A binder for this site on YtrA, an HTH-type transcriptional repressor from the Terrabacteria group, had to cover exposed nonpolar side chains on a loop and neighbouring helices while accommodating both acidic and basic residues close by. The binder was a nanobody, changed in rounds of substitutions to the working design, the best found up to that point. All structures and binding effects described here were inferred by computation, not observed.

Target sequence: MYVDFEAGIPIWMQLVDEFTRRIVSGAWAPGARVPSVRELAAELGVNPNTAQRALAELERRELCRTERTAGRFITDSAERVDALRIELAQLSADDYIRAARGLGLTHEQAQQLITSSWHSYDLNPEGR

Starting nanobody: EVQLVESGGGLVQAGGSLRLSCVASGILFSYGIMAWYRQPPGNERDWVATIGFDIIVYADSVKGRFTVSRDNAKNTLYLQMNSLEPEDTATYYCWDGYNRIWGQGTLVTVSS

Numbering is sequential along each chain, not by an antibody scheme. Target residues are labelled as such; all others belong to the nanobody.

## Round 1

Y31R+I55G+V57I+R100T was predicted to bind far worse, with no reliable placement on the target. Y31 in CDR1 had rested against target R61 and L84, and I55 in CDR2 against target W12. Arginine may have been repelled by target R61, and glycine offered no side chain for packing, but neither effect was isolated.

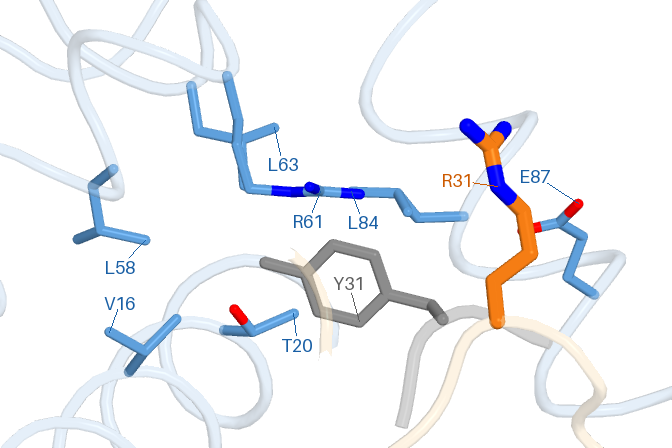
Y31R laid onto the earlier pose near target R61, L84 and E87, with the old side chain gray, the new one orange and target residues blue. The close-ups each come from a single predicted structure, whose polar contacts are dashed; only those that persist from model to model count as bonds in the text.

## Round 2

Predicted affinity fell sharply with L28F+S30Y+F53N, and the modelled complex was uncertain. L28 and S30 had only grazed the target, whereas F53 in CDR2 had lain against target V16, D17 and R61. Either the lost ring or the extra bulk in CDR1 could have been responsible.

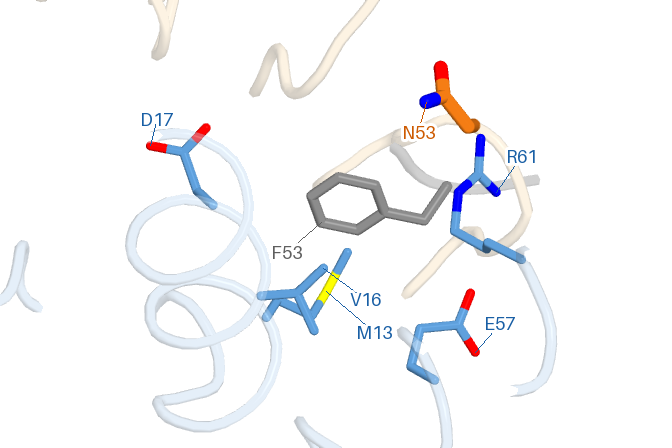
F53N overlaid on the earlier pose, with target V16, D17 and R61.

## Round 3

F29M+I33Q+D54G+Y98L sent computed binding far down and left no dependable arrangement. The substitutions altered nonpolar contacts of F29 with target L84 and L88, I33 with target I9, and Y98 with target L88 and L91. They also removed the carboxylate that paired D54 with target R60 and R61, so no single cause stood out.

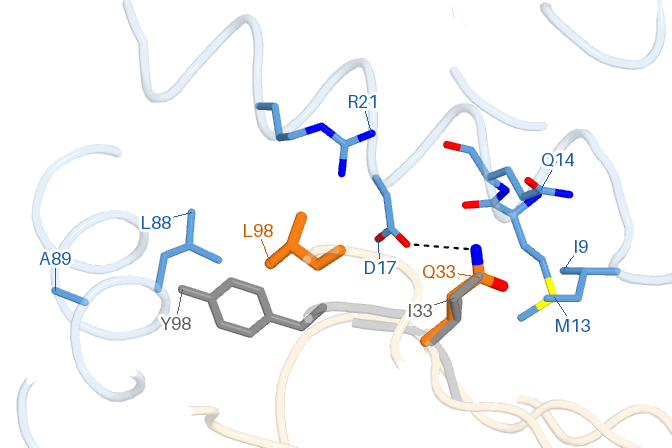
I33Q and Y98L with target I9, Q14, R21 and L88.

## Round 4

I27Y+L28S+F29T+Y31K was also predicted to bind much worse, and could not be positioned with confidence. I27, F29 and Y31 had lined the target helix carrying L84, L88 and L91. Replacing them together made CDR1 more polar and again introduced a positive charge near target R61.

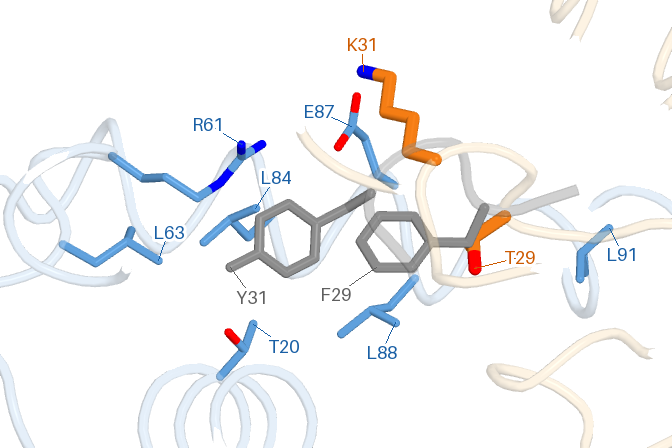
F29T and Y31K superimposed on the earlier pose, with target R61, L84 and L88.

## Round 5

With I27T+S30H+W95H, predicted affinity dropped steeply and the binding geometry was unresolved. I27 had contacted target Q90, L91 and D94, while W95 in CDR3 had covered target E6 and I9. Both replacements were smaller and more polar, and probably shielded these surfaces less well.

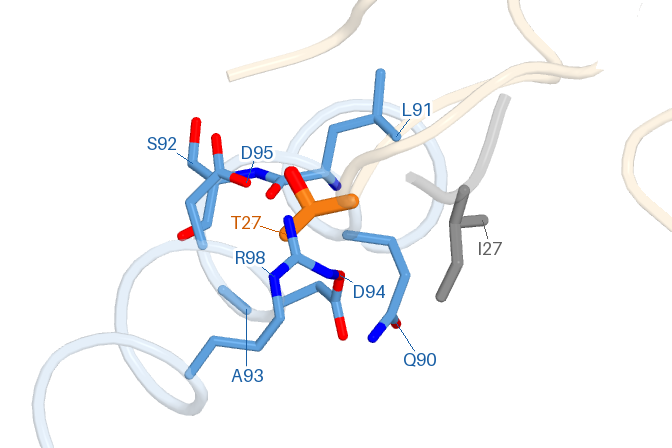
I27T placed on the earlier pose beside target Q90, L91 and D94.

## Round 6

Y31S+V57E+Y98F was predicted to bind far better and became the working design. S31 exchanged the tyrosine's packing for side-chain and backbone hydrogen bonds to target E87. F98 kept a backbone hydrogen bond to target R21, added one to target D17, and lay against target T20 and L88. E57 only brushed target P10.

Nearby, L28 formed a main-chain hydrogen bond with target L88. A small residue at 31 may have let CDR1 settle against the helix, although the gain belonged to the set as a whole.

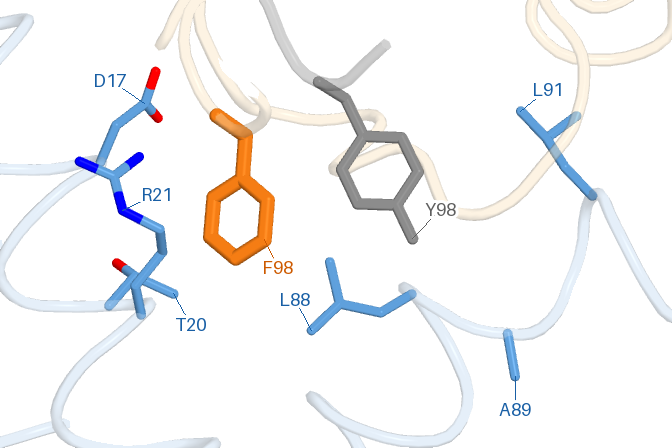
Y98F among target D17, T20, R21 and L88.

## Round 7

Computed binding went up with G52M+I55E+I56T+N99R, and all four were carried forward. In CDR2, M52 packed against target W12, M13 and V16, where glycine had hardly made contact. E55 remained against target W12 and formed a salt bridge to target R60, despite the nearby acid of target E57. T56 made little contact. In CDR3, R99 paired with target D95, whereas asparagine had had no steady partner.

The nanobody also shifted: L28 lost its hydrogen bond, and the S25 backbone gained one to target R98. Filling the hydrophobic patch and adding ion pairs were both plausible contributors.

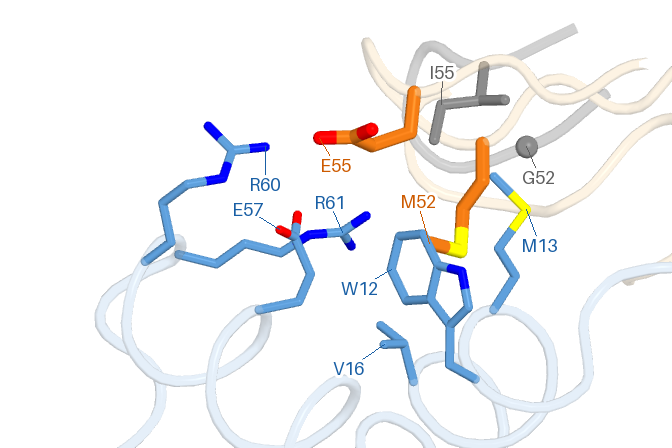
I55E and G52M with target W12, M13, V16 and R60.

## Round 8

S30Y+E57D was predicted to bind worse. In the working design, S30 hydrogen-bonded to target E87, and the nanobody's E57 lay across target P10 and M13. Tyrosine lost the hydrogen bond, and aspartate retained only the contact with target P10. With its charge unchanged, position 57 may have needed the reach of glutamate.

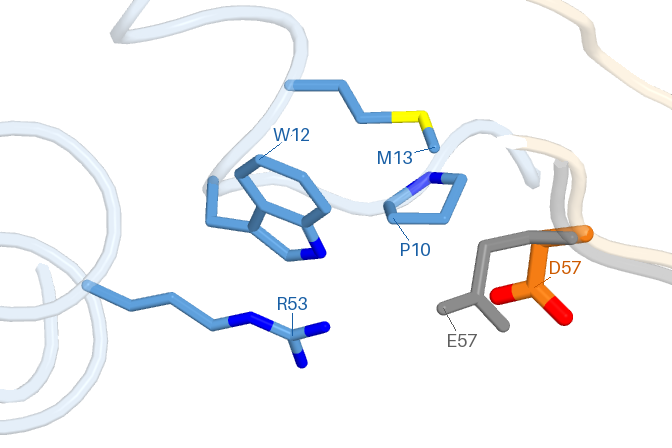
Nanobody E57D near target P10, M13 and R53.

## Round 9

Predicted affinity fell with S31Q+E57W. Q31 made only glancing contacts, as S31 by then did. W57 packed against target W12 and M13 instead of P10 and M13, while E55 lost contact with target W12 and R100 lost its salt bridge to target E6. The bulky ring may have displaced its neighbour.

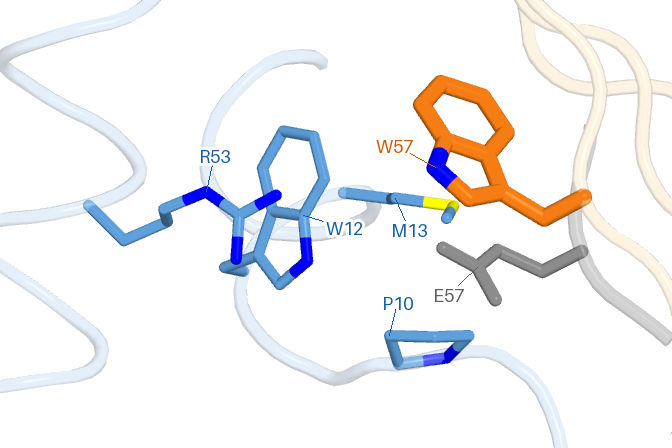
Nanobody E57W with target P10, W12 and M13.

## Round 10

I27K+A35D was predicted to bind far worse and gave no trustworthy complex. I27 had packed against target L91 and D94, and A35 against target I9. Both substitutions put charge on a nonpolar contact, and burying aspartate against isoleucine would probably have been especially costly.

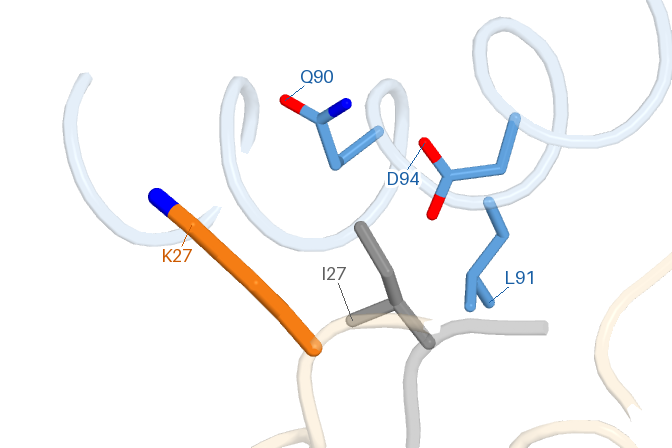
I27K beside target Q90, L91 and D94.

## Round 11

Computed binding went down markedly with I27N+A35T+G97S+R99I. N27 hydrogen-bonded to target D94 but no longer covered target L91. I99 reached that leucine, at the expense of the salt bridge to target D95, and S97 made only faint contacts. T35 still met target I9, but Y37 no longer did, suggesting crowding by the branched side chain.

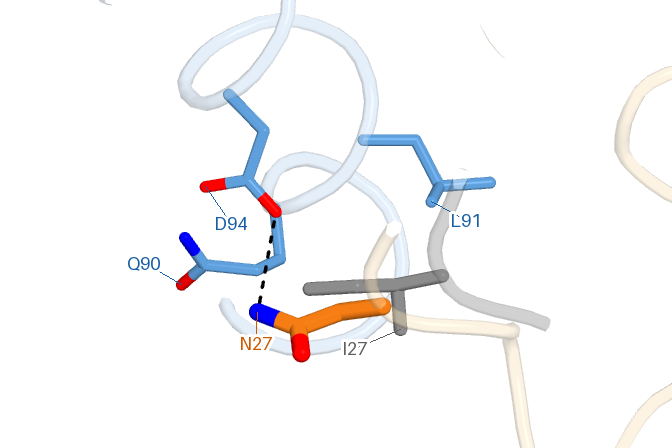
I27N with target Q90, L91 and D94.

## Round 12

G26P+A35V produced a large fall in predicted affinity. P26 packed against target D94, but the S25 hydrogen bond to target R98 and the R99 salt bridge disappeared, perhaps because proline constrained the CDR1 backbone. As with threonine, valine at 35 touched target I9 while Y37 lost that contact, consistent with little room beyond alanine.

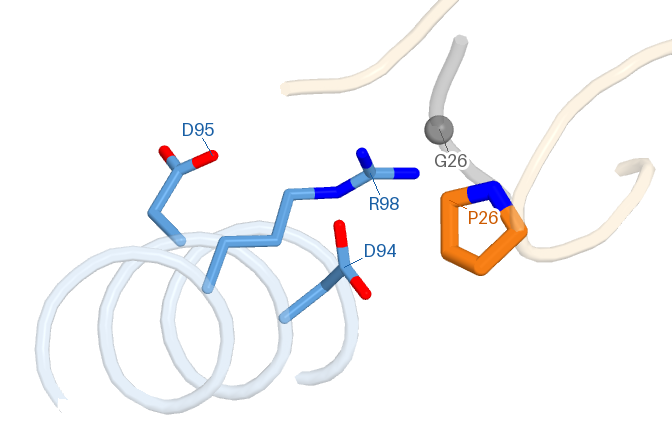
G26P near target D94, D95 and R98.

## Round 13

D54F+E55L was predicted to bind much worse. F54 packed against target R60, and L55 against target W12 and E57, but both salt bridges to target R60 were gone. Hydrophobic side chains at both positions seemed a poor match for this charged surface, even though they relieved repulsion from target E57.

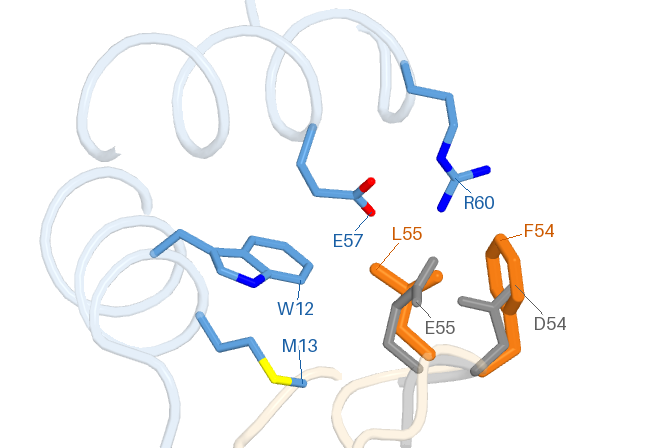
E55L and D54F with target W12, E57 and R60.

## Round 14

Predicted affinity fell steeply with I27Y+R100H, and no clear binding mode emerged. Tyrosine put a larger ring where isoleucine had fitted against target L91 and D94. Histidine, shorter than arginine and mostly neutral, was unlikely to sustain the salt bridge from position 100 to target E6.

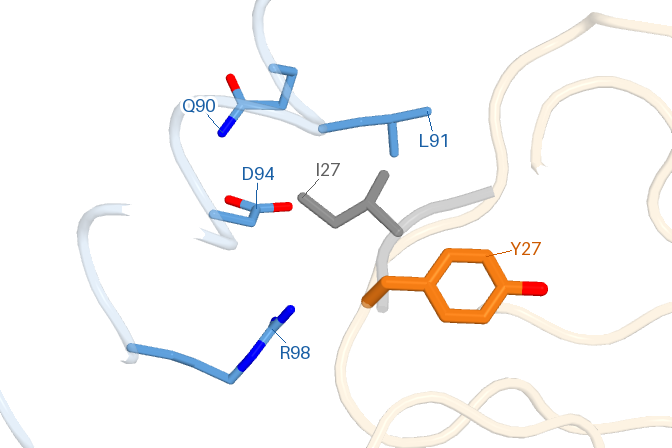
I27Y next to target L91, D94 and R98.

## Round 15

F53E+D54K left computed binding about the same and was not retained. E53 gave up the ring's contact with target R61 but formed a salt bridge to target R60, which K54 now faced with a like charge. E55 lost its own bridge to that arginine. Relocating the acid may have compensated, and phenylalanine at 53 appeared dispensable in this context.

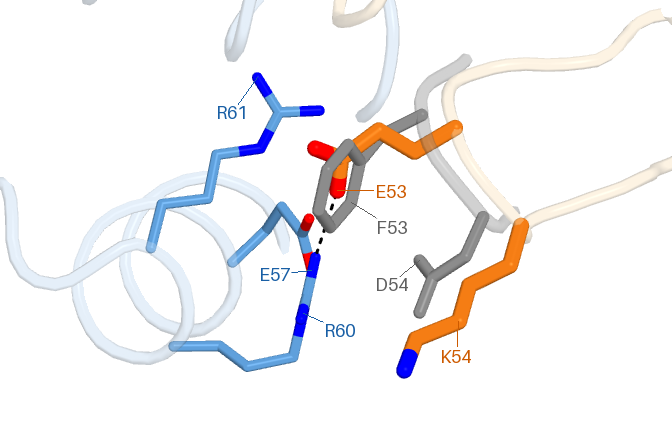
F53E and D54K near target E57, R60 and R61.

## Round 16

F29I+W95K was predicted to bind far worse, and its position on the target was doubtful. F29 had contacted target L84, E87, L88 and L91, and W95 had covered target E6 and I9. Lysine might have complemented the glutamate, but could hardly replace a broad ring over the isoleucine. The two effects were not separated.

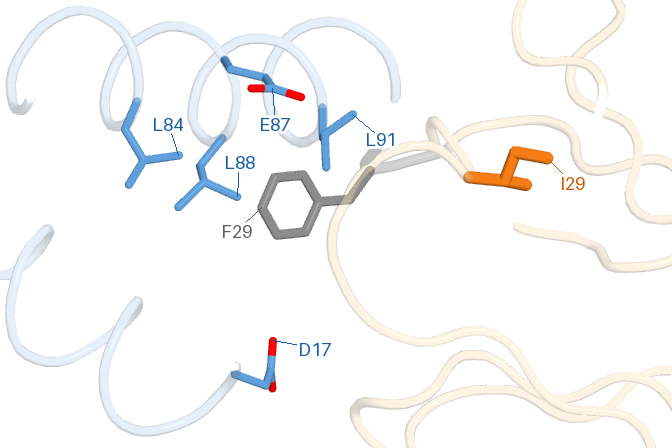
F29I laid onto the earlier pose among target L84, E87, L88 and L91.

## Round 17

Predicted affinity rose with F29S+E55K, and both were kept. S29 retained only a slight contact with target L91, and F98 lost its packing against target R21 and L88. K55 lay along target W12 and E57, trading repulsion from that glutamate for repulsion from target R60, which D54 still bridged.

The contacts did not readily explain the gain. The result did suggest that earlier losses involving position 29 were not simply due to removing its ring.

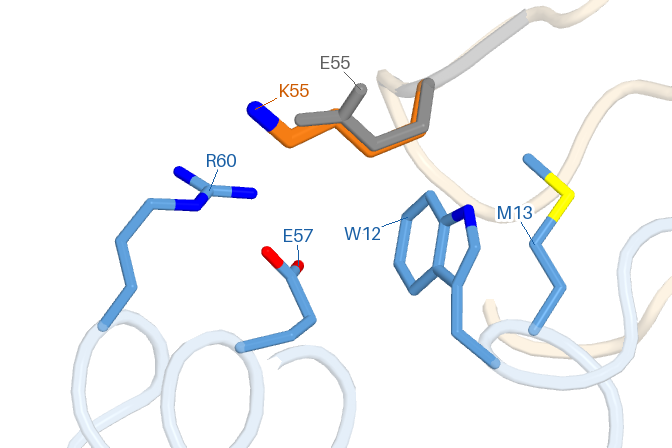
E55K with target W12, E57 and R60.

## The final design

The round 17 variant was the best overall and was predicted to bind far better than the starting nanobody. It carried F29S+Y31S+G52M+I55K+I56T+V57E+Y98F+N99R, and its interface was modelled with confidence.

Final nanobody: EVQLVESGGGLVQAGGSLRLSCVASGILSSSGIMAWYRQPPGNERDWVATIMFDKTEYADSVKGRFTVSRDNAKNTLYLQMNSLEPEDTATYYCWDGFRRIWGQGTLVTVSS

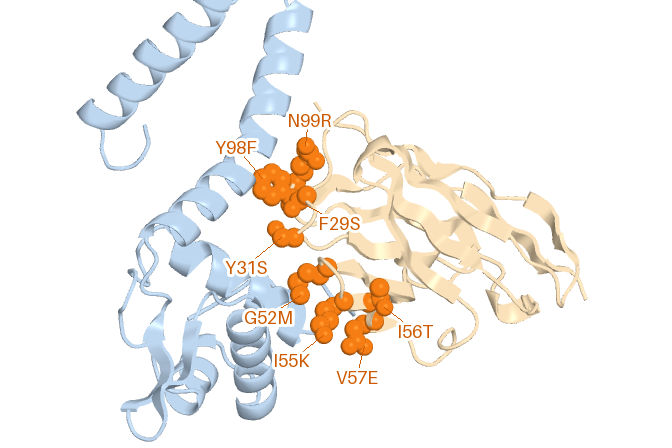
The final complex, with the target pale blue, the nanobody pale orange and side chains that differ from the start as orange spheres.

## What the predictions favored

Because substitutions always came in groups, preferences at single positions remained inferences. The predictions favored a nonpolar core: I33, a small A35 and the aromatic Y37, W47 and W95 around target I9, with M52 over target W12, M13 and V16. On the helix carrying target L91, they favored I27 and F98 against that leucine, a flexible G26, and serines at 30 and 31 near target E87.

Around this core they favored complementary charges: R99 for target D95, R100 for target E6, an acid such as D54 for target R60, and E57, which finally bridged to target R53. Position 55 accepted a long side chain of either charge against target W12, and the rings at 29 and 53 could be given up in some combinations.

The changes to avoid, each seen only in variants predicted to bind worse, were replacing I27, W95 or R100, enlarging positions 30 or 35, placing a long basic residue at 31, and making both 54 and 55 hydrophobic.